# Antibody substitutions against a *Devosia* DUF930 domain

A loop phenylalanine, surrounded by side chains from both antibody chains, is the landmark of this site on the DUF930 domain-containing protein from *Devosia*. The binder is an antibody Fv. All structures and outcomes here come from computational prediction, not from an assay.

Target sequence: MISAMALYAGELLRDPANAQVRQTLPLLGPEERIVQLCNIEALEQIRLSGDKGFPDSLDASAFEETQVADGKLIAPLGAYRSSRGWYYVSFECTPGPDFESVEEFKFRLGDQVPRDLWEAHELIPEDFDDD

Starting design: VH: QVQLVQSGAEVKKPGASVKVSCKVSGYTSKYIILHWVRQAPGKGLEWMGGFYLGHGHPIYAQKFQGRVTMTEDTSTDTAYMELSSLRSEDTAVYYCATNRFGVRSWYRLSPWGRGTLVTVSS VL: QSALTQPPSASGSPGQSVTISCTGTSSDVDGLDAVSWYQQHPGKAPKLMIYEFSYRRSGVPDRFSGSKSGNTASLTVSGLQAEDEADYYCSSVHSELPNVVFGTGTKVTVL

Predicted complex (target, then binder):
């Protein structure tokens, strides 16, 4: 896993463009709040890694359940979506004490998820809307 | 694959209420913010409010505070928008639309329902 | 009241380019932070075309491009085609309230 040298969730949540996210996070149940805060960090780390496309969705428990222990979220095998499809991702995320930032983040980007697994794992491709 | 299926057109009298439904016919309502947007004939798009499916806590546009109620039935994956004290100015197509919860997404609504025409006439 | 202002109409001949502006109100201290563009044909729901000022949604032709300059976002449709005749809306978020904001809309006519 790669240890992130810079952390972004705190500044993203303070951005006025994300006011709805910032106001909604405290209303979630404790585990969902941690998952969503960590997903925000994960997606930004993926975007800045220069990997494929613009990542726009992450399911931290797509293949294995997440675990919350000792103030840390462990996502052993999840998936993220970008313009070229779904990709494996694993990460460990430590929120700050007020759950308004991330203090530690480690991640590993994997290969593309085989397309025949997408439906079974509820991995919806980015739709071009042509109805 | 059908994403958002809305209820049929309605005709109402002034002072009545209307309740429009939007069934999320998707694989996952996981992480979905559902929004209601209306459009009067010949007019622009007007955001009414939205909420995180399965988690409640709707946020309403100030203009509709006190007249709108947004709810869901998680057993049927159906969201509802109820608008009370209807006036002729409420005649519009009412759309549901979604985004995934997260940063840089709340102005990126996709998919959209096909819309529900609500006509308020005396 | 915070609004995104667009010209009410724009027109061009087939093959030409049309540019639509989207300007935030002066009540926005930082101006536009993020803008999306929607296309709407008559009787249809809006369709997301561009987000984050300039990123095309997958499947959108590259003749649709977006940009930002100061407090103004722009959508350019180059190589104009008959099917581009539609209404176009920009969208962003309100800087002070957790609201989604839509622009006033622009009707594009292909001559």
């Amino acid at each position: 896993m790669i240890s992130a040298m810079a952390l972004y969730a705190g500044e993203l949540l303070r951005d006025p463009a994300n006011a709805q996210v910032r106001q909604t996070l405290p209303l979630l149940g404790p585990e969902e709040r941690i998952v969503q805060l960590c997903n925000i960090e994960a997606l930004e780390q993926i975007r800045l890694s220069g990997d494929k496309g613009f990542p726009d969705s992450l399911d931290a428990s797509a293949f294995e359940e997440t675990q919350v222990a000792d103030g840390k979220l462990i996502a052993p095998l999840g998936a993220y979506r970008s313009s070229r499809g779904w990709y494996y991702v694993s990460f460990e995320c430590t929120p700050g004490p007020d759950f308004e930032s991330v203090e530690e983040f480690k991640f590993r980007l994997g290969d593309q998820v085989p397309r025949d697994l997408w439906e079974a794992h509820e991995l919806i491709p980015e739709d071009f809307d042509d109805d | 694959q059908v994403q958002l299926v809305q209820s049929g057109a309605e005709v109402k009298k002034p002072g009545a209420s209307v309740k429009v439904s939007c069934k999320v016919s998707g694989y996952t309502s996981k992480y979905i913010i559902l929004h209601w947007v209306r459009q009067a004939p010949g007019k622009g798009l007007e955001w009414m409010g939205g909420f995180y499916l399965g988690h409640g806590h709707p946020i309403y546009a100030q203009k509709f505070q006190g007249r709108v109620t947004m709810t869901e039935d998680t057993s049927t994956d159906t969201a509802y928008m109820e608008l009370s004290s209807l006036r002729s100015e409420d005649t519009a197509v009412y759309y549901c639309a979604t985004n995934r919860f997260g940063v840089r997404s709340w102005y990126r609504l996709s998919p959209w329902g096909r819309g529900t025409l609500v006509t308020v006439s005396s | 009241q915070s609004a995104l202002t667009q010209p009410p109409s724009a027109s061009g001949s087939p093959g030409q380019s049309v540019t639509i502006s989207c300007t935030g109100t002066s009540s926005d201290v930082d101006g536009l932070d993020a803008v999306s563009w929607y296309q709407q044909h008559p009787g249809k729901a809006p369709k997301l075309m561009i987000y984050e000022f300039s990123y095309r949604r997958s499947g959108v032709p590259d003749r649709f491009s977006g940009s930002k300059s100061g407090n103004t976002a722009s959508l350019t449709v180059s190589g104009l085609q008959a099917e581009d005749e539609a209404d176009y809306y920009c969208s962003s978020v309100h800087s002070e309230l957790p609201n989604v904001v839509f622009g006033t809309g622009t009707k594009v006519t292909v001559l």

Numbering is sequential along each chain, not by an antibody scheme. Antibody residues are marked heavy-chain or light-chain, and the residues they contact belong to the target. The landmark is target Phe54, and the starting design is the first running best.

## Trial 1

Heavy-chain Phe101→Tyr and Val103→Glu accompany light-chain Tyr55→Ile. The old residues lie against Val21, Thr24, Leu25 and Gln36; Leu12, Asn18 and Ile40; and Phe54, respectively. This variant's predicted binding is far weaker than that of the running best, and it is dropped.

No reliable pose emerges. A carboxylate beside target Leu12 and Ile40 is a plausible liability, though no substitution is isolated.

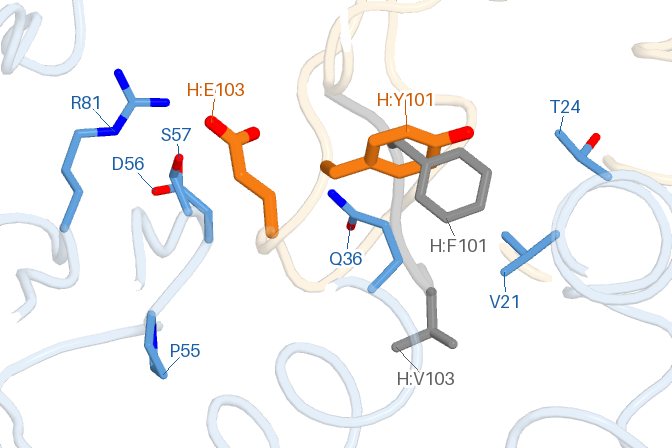
Heavy-chain Phe101→Tyr and Val103→Glu, laid onto the earlier pose near target Val21, Thr24 and Gln36, with old side chains gray, new ones orange and target residues blue. Throughout, dashed lines are the polar contacts of just the one model drawn; the description keeps to bonds found in a majority of the models.

## Trial 2

Light-chain Ala34→Tyr replaces a residue without a steady contact, and light-chain Tyr55→Gln one resting on Phe54. With both in place, the target is predicted to be engaged better, and this becomes the running best.

Tyr34 reaches Ala17, Gln55 retains Phe54, and light-chain Glu52 gains a salt bridge to Arg47. The added ring may fill space that alanine leaves empty, but the pair shares the credit.

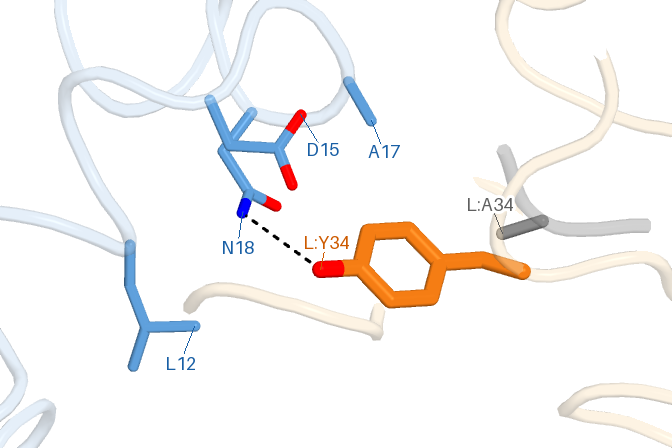
Light-chain Ala34→Tyr with target Leu12, Asp15, Ala17 and Asn18.

## Trial 3

The heavy chain receives Tyr27→Phe, Thr28→Ser and Gly102→Phe. Tyr27 contacts Glu119 and Ile124, Thr28 contacts Glu122, and Gly102 grazes Val21. There is reason to expect much weaker binding, so the running best stands.

Phe27 keeps its predecessor's partners, Ser28 makes little contact, and Phe102 meets Leu43 and Asp56. The light-chain Glu52 salt bridge disappears. Replacing a flexible glycine with a bulky ring may distort CDR-H3.

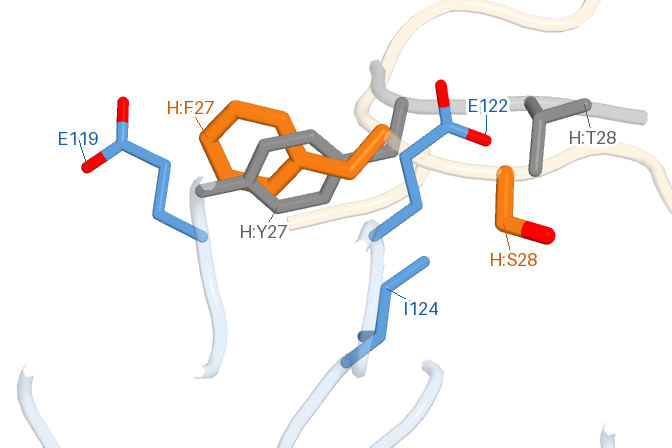
Heavy-chain Tyr27→Phe and Thr28→Ser with target Glu119, Glu122 and Ile124.

## Trial 4

Heavy-chain Lys30→Tyr, Tyr31→Ser and Arg108→Lys are tried together. Lys30 pairs with Asp59, Tyr31 touches Gln36 and Asp59, and Arg108 pairs with Asp56. Modelled binding drops, and the variant is set aside.

Tyr30 lies on Ile124 and Ser31 hydrogen-bonds to Glu32 and Gln36, while Lys108 finds no stable partner. Losing both aspartate salt bridges may outweigh the new contacts.

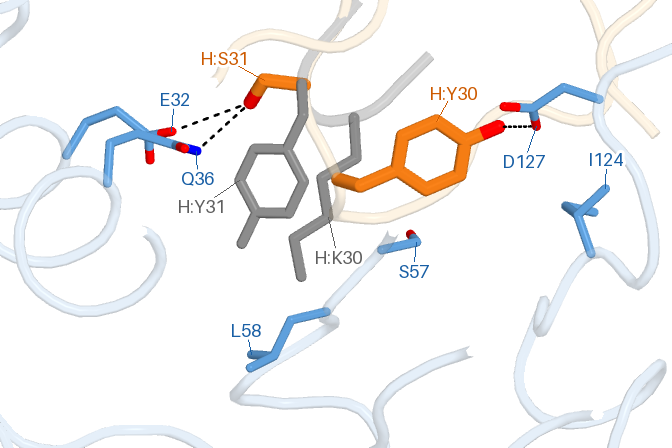
Heavy-chain Lys30→Tyr and Tyr31→Ser with target Glu32, Gln36 and Ile124, the old binder laid onto the new pose.

## Trial 5

Heavy-chain Thr28→Gly and Trp106→Phe join light-chain Tyr34→Asp, replacing residues that touch Glu122, Gln20 and Ala17, respectively. The resulting variant is predicted to bind far more weakly than the running best and is discarded.

Phe106 contacts Gln20 and Val21, but Gly28 only brushes the target and Asp34 loses its hold. Exchanging a ring for a negative charge near target Asp15 may contribute.

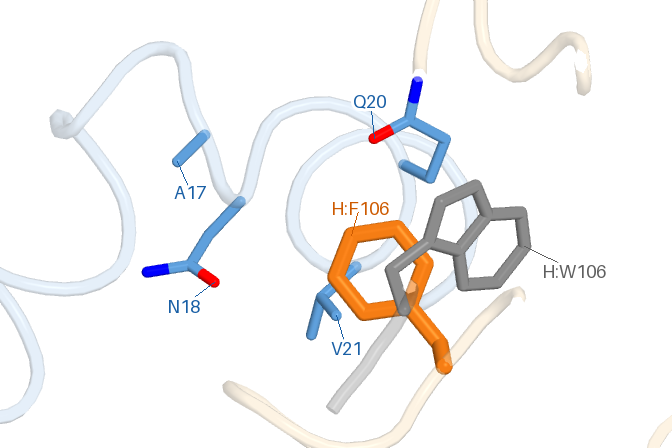
Heavy-chain Trp106→Phe with target Ala17, Asn18, Gln20 and Val21.

## Trial 6

Heavy-chain Phe101→Tyr is combined with light-chain Asp33→Lys and Ser95→Thr. Phe101 sits against Val21, Thr24, Leu25 and Gln36; Asp33 touches Ala17 close to the like-charged Asp15; Ser95 grazes Pro16. With these in place, modelled engagement improves, and all three enter the running best.

Tyr101 adds hydrogen bonds to Thr24 and the backbone of Val21 and Leu25. Lys33 forms a salt bridge with Asp15, while Thr95 has no steady contact. Turning repulsion into attraction is a likely benefit, though it is not tested alone.

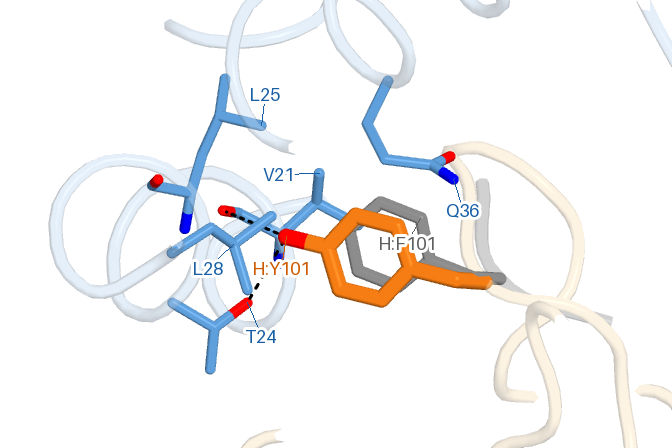
Heavy-chain Phe101→Tyr with target Val21, Thr24, Leu25, Leu28 and Gln36.

## Trial 7

Heavy-chain His55→Tyr alters a contact with Leu28 and Glu32, and light-chain Pro98→Asp one with Gln20. Binding is expected to be neither stronger nor weaker, and the running best is unchanged.

Tyr55 keeps Leu28, and Asp98 makes a backbone hydrogen bond with Gln20. Heavy-chain Lys30 loses its salt bridge to Asp59, so gains and losses may cancel.

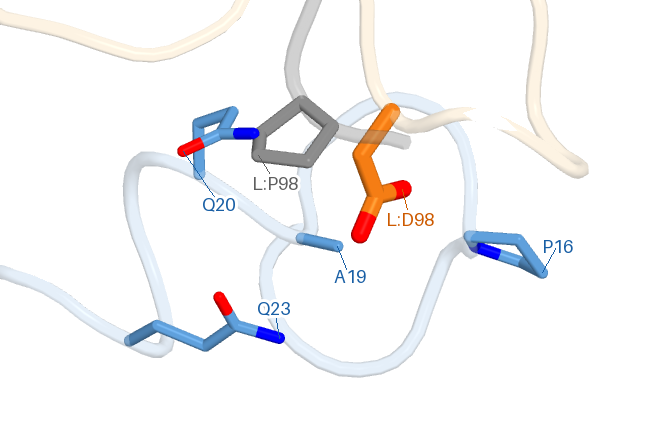
Light-chain Pro98→Asp with target Pro16, Ala19, Gln20 and Gln23.

## Trial 8

Heavy-chain His55→Tyr and light-chain Pro98→Asp return, now with heavy-chain Tyr31→Val, whose old ring contacts Gln36. Predicted binding rises, and all three pass into the running best.

Val31 touches Glu32, Tyr55 covers Leu27 and Leu28, and Asp98 hydrogen-bonds to both the side chain and backbone of Gln20. Only Val31 distinguishes this variant from trial 7, so it accounts for the gain in this background. Its compact, nonpolar shape may let neighbouring residues settle against the target helix.

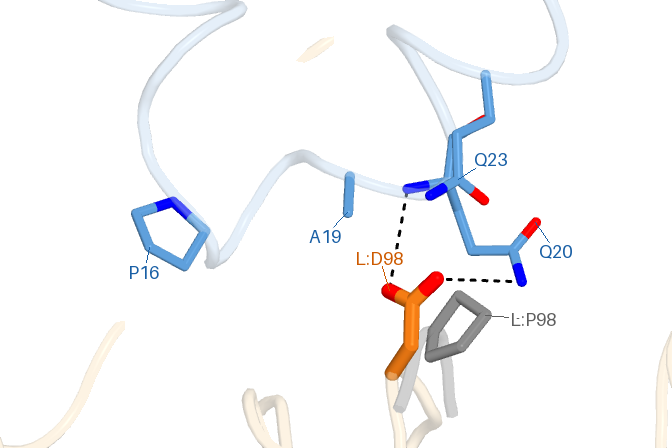
Light-chain Pro98→Asp with target Ala19, Gln20 and Gln23.

## Trial 9

Heavy-chain Arg100→His and Arg104→Leu accompany light-chain Tyr34→Trp. Arg100 hydrogen-bonds to Ser57; Arg104 pairs with Glu44 and lies against Arg47 and Phe54; Tyr34 touches Ala17 and hydrogen-bonds to Asn18. This variant's computed binding is far below that of the running best, which stays.

The pose shifts: His100 meets Ile124, Leu104 turns to Leu12, Asn18, Val21 and Ile40, and Trp34 keeps only Ala17. Leucine cannot replace the Glu44 salt bridge, which may help orient the loop.

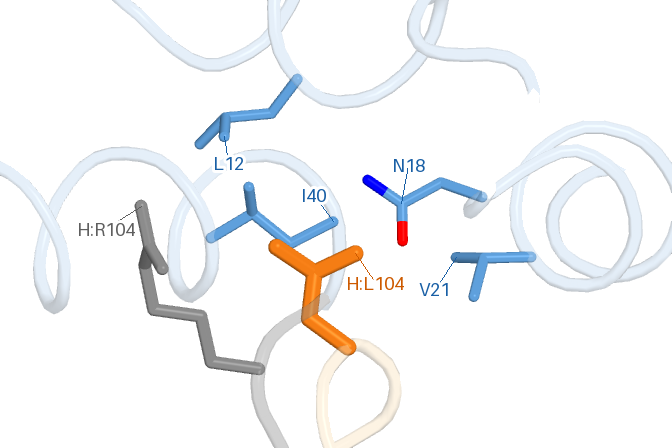
Heavy-chain Arg104→Leu with target Leu12, Asn18, Val21 and Ile40, the old binder laid onto the new pose.

## Trial 10

The heavy chain receives Lys30→Arg, Arg100→Gly and Tyr101→Thr. Lys30 now lacks a steady partner, Arg100 contacts Ser57, and Tyr101 nestles among Val21, Leu25, Leu28 and Gln36. With these in place, the target is predicted to be engaged far worse, and none is kept.

Arg30 reaches Asp59 and Glu122, Gly100 grazes Asp56, and Thr101 relocates to Leu43 and residues 56–58. Its new hydrogen bonds apparently cannot compensate for vacating the hydrophobic patch.

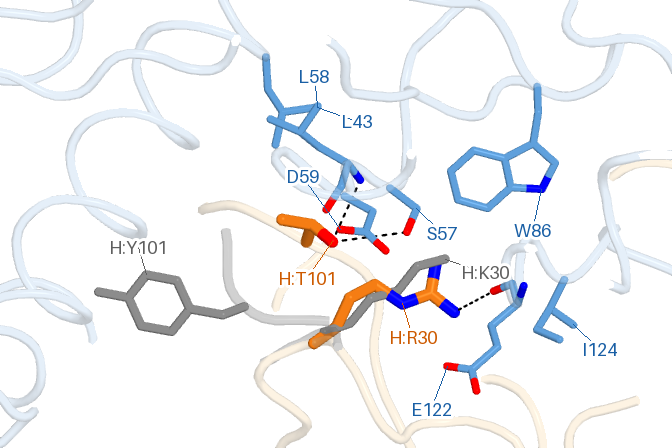
Heavy-chain Tyr101→Thr and Lys30→Arg with target Leu43, Ser57, Asp59 and Glu122, the old binder laid onto the new pose.

## Trial 11

Heavy-chain Tyr52→Phe, Tyr101→Asn and Arg108→Thr alter contacts with Thr24 and Leu27, the Val21–Leu25 patch, and Asp56, respectively. Much weaker binding is expected, and the running best remains.

Phe52 touches Thr24 but cannot hydrogen-bond to it, Thr108 disengages, and Asn101 moves to Ser57 and Leu58. Again a small polar residue leaves the patch, a likely part of the cost.

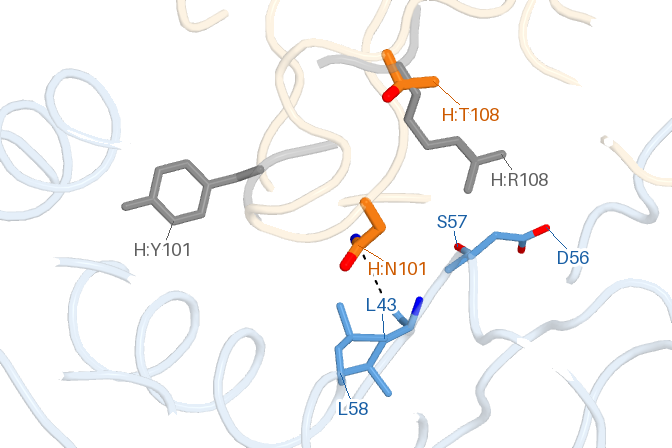
Heavy-chain Tyr101→Asn and Arg108→Thr with target Leu43, Asp56, Ser57 and Leu58, the old binder laid onto the new pose.

## Trial 12

Heavy-chain Arg100→Gly and Tyr101→Phe replace the residues hydrogen-bonded to Ser57 and to the Val21 and Leu25 backbone, respectively. Modelled binding holds steady, and the running best is retained.

Gly100 has no stable contact, but Phe101 preserves the packing against Val21, Leu25, Leu28 and Gln36. The ring therefore seems more important than its hydroxyl. Because glycine at 100 is tolerated here, Thr101 becomes the main suspect in trial 10.

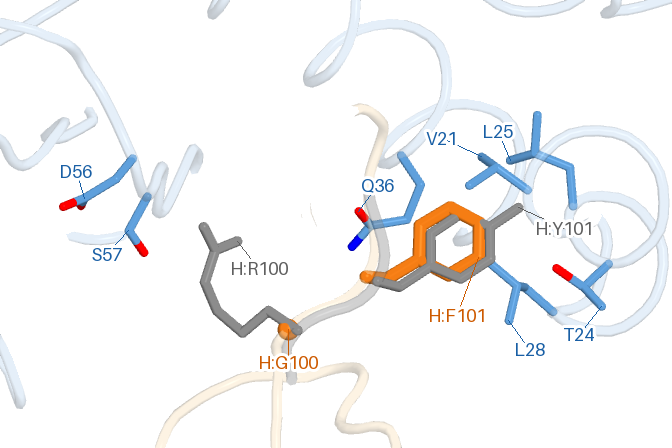
Heavy-chain Tyr101→Phe and Arg100→Gly with target Val21, Leu25, Leu28, Gln36 and Ser57.

## Trial 13

The light chain receives Gln55→Tyr, Arg57→Pro and Asp98→Gly. Gln55 touches Phe54, Arg57 lies on Phe128 and pairs with Glu126 and Asp131, and Asp98 holds Ala19 and Gln20. The variant is predicted to bind more weakly than the running best and is not adopted.

Tyr55 keeps Phe54, but Pro57 and Gly98 make only glancing contacts. Light-chain Lys47 and Met49 also lose Phe128, suggesting a loosened grip on the target's acidic tail.

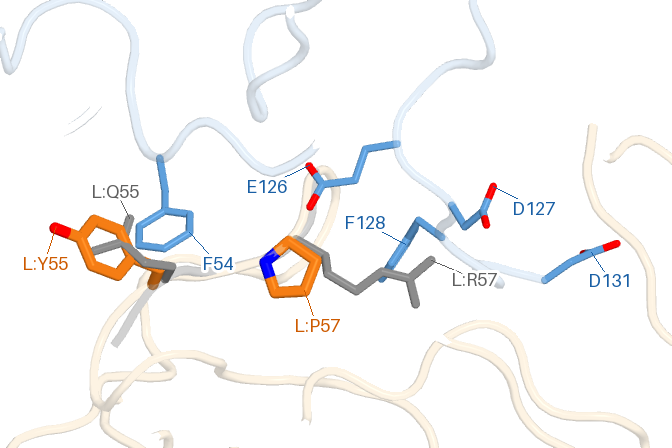
Light-chain Arg57→Pro and Gln55→Tyr with target Phe54, Glu126, Phe128 and Asp131.

## Trial 14

Light-chain Lys33→Leu, Tyr51→Glu and Ser58→Asp come together. Lys33 pairs with Asp15, Tyr51 touches Phe54 and hydrogen-bonds to Asp56, and Ser58 contacts Ser83 and the backbone of Glu126 and Phe128. With these in place, computed engagement is worse, so the running best stands.

Leu33 keeps only Ala17, Glu51 disengages, and Asp58 moves to Arg84. Each substitution makes the antibody more negative beside acidic target residues, a plausible shared penalty.

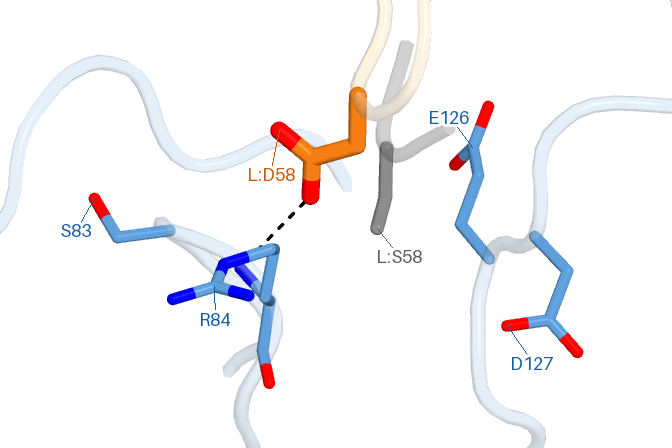
Light-chain Ser58→Asp with target Ser83, Arg84, Glu126 and Asp127.

## Trial 15

Heavy-chain Tyr52→Gln and Tyr101→Glu replace the rings lying on Thr24 and Leu27 and on the Val21–Leu25 patch. There is reason to expect far weaker binding, and neither is kept.

Gln52 merely skims Thr24 and Leu28, and Glu101 skims Gln36, Asn39 and Leu58. Flexible polar side chains probably cover this largely nonpolar face poorly.

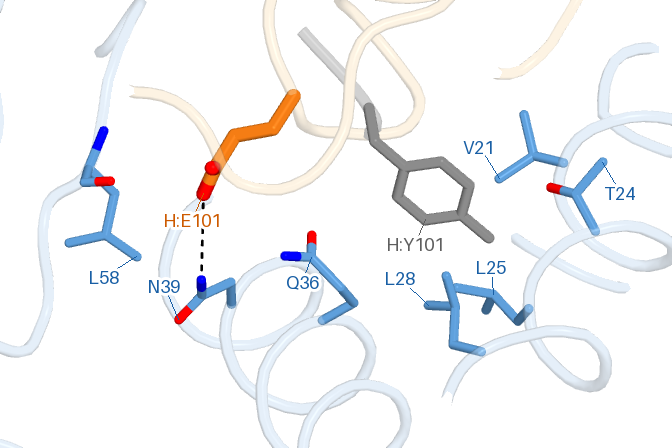
Heavy-chain Tyr101→Glu with target Val21, Leu25, Gln36, Asn39 and Leu58.

## Trial 16

Heavy-chain Thr28→Ile joins light-chain Lys33→Arg and Asp98→Trp. The old residues contact Glu122; Asp15 and Ala17; and Ala19 and Gln20, respectively. Predicted binding stays level, leaving the running best unchanged.

Ile28 has no steady partner, Arg33 preserves the Asp15 salt bridge, and Trp98 spreads over Ala19, Gln20 and Gln23. Either cation seems to serve at 33, and packing may replace hydrogen bonding at 98.

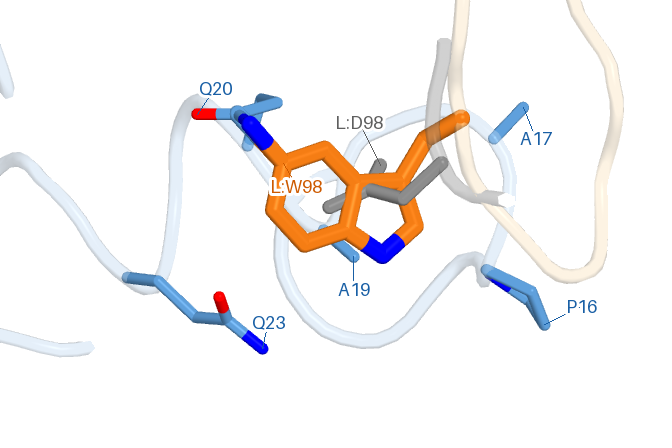
Light-chain Asp98→Trp with target Ala19, Gln20 and Gln23.

## Trial 17

Heavy-chain Arg104→Val and Tyr107→His accompany light-chain Arg57→Asn. Arg104 pairs with Glu44, Tyr107 hydrogen-bonds to the Ala17 backbone, and Arg57 pairs with Glu126 and Asp131. This variant's modelled binding is far weaker than that of the running best, and it is dropped.

The pose shifts, with Val104 on Ile40, His107 disengaged and Asn57 grazing Asp127. Heavy-chain Tyr101 loses Val21. Removing salt bridges at two separate sites may unseat the antibody.

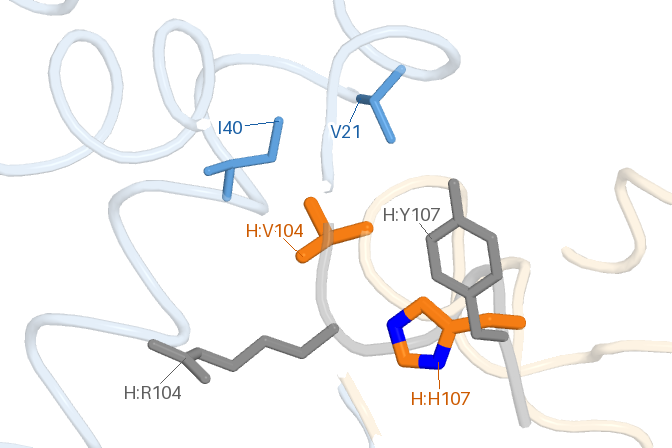
Heavy-chain Arg104→Val and Tyr107→His with target Val21 and Ile40, the old binder laid onto the new pose.

## Overall best design

The trial 8 design is the overall best, with a confidently modelled interface and predicted binding far stronger than at the start. It carries heavy-chain Tyr31→Val, His55→Tyr and Phe101→Tyr, and light-chain Asp33→Lys, Ala34→Tyr, Tyr55→Gln, Ser95→Thr and Pro98→Asp.

Final design: VH: QVQLVQSGAEVKKPGASVKVSCKVSGYTSKVIILHWVRQAPGKGLEWMGGFYLGYGHPIYAQKFQGRVTMTEDTSTDTAYMELSSLRSEDTAVYYCATNRYGVRSWYRLSPWGRGTLVTVSS VL: QSALTQPPSASGSPGQSVTISCTGTSSDVDGLKYVSWYQQHPGKAPKLMIYEFSQRRSGVPDRFSGSKSGNTASLTVSGLQAEDEADYYCSSVHTELDNVVFGTGTKVTVL

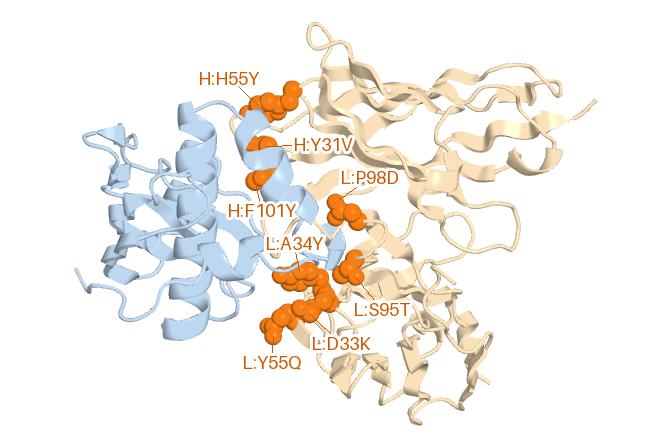
The whole final complex, with the target pale blue, the binder pale orange and side chains that differ from the start as orange spheres.

## What the target wants

The predictions favor an aromatic ring, tyrosine or phenylalanine, at heavy-chain 101 against target Val21, Leu25 and Leu28. Around it they favor heavy-chain tyrosines at 52 and 55, compact valines at 31 and 103, and light-chain tyrosines at 34 and 51, facing target Asn18 and Phe54.

They also favor cations opposite the target's acids: light-chain Lys33 or Arg33 at Asp15, heavy-chain Arg104 at Glu44, and light-chain Arg57 at Glu126 and Asp131. Heavy-chain 100 and light-chain 98 appear more tolerant.

The features to avoid, on these predictions, are nonaromatic polar residues at heavy-chain 101, bulk at heavy-chain 102, and carboxylates in hydrophobic patches or beside the target's acids. Most of these preferences are inferred from combined substitutions, so individual contributions remain uncertain.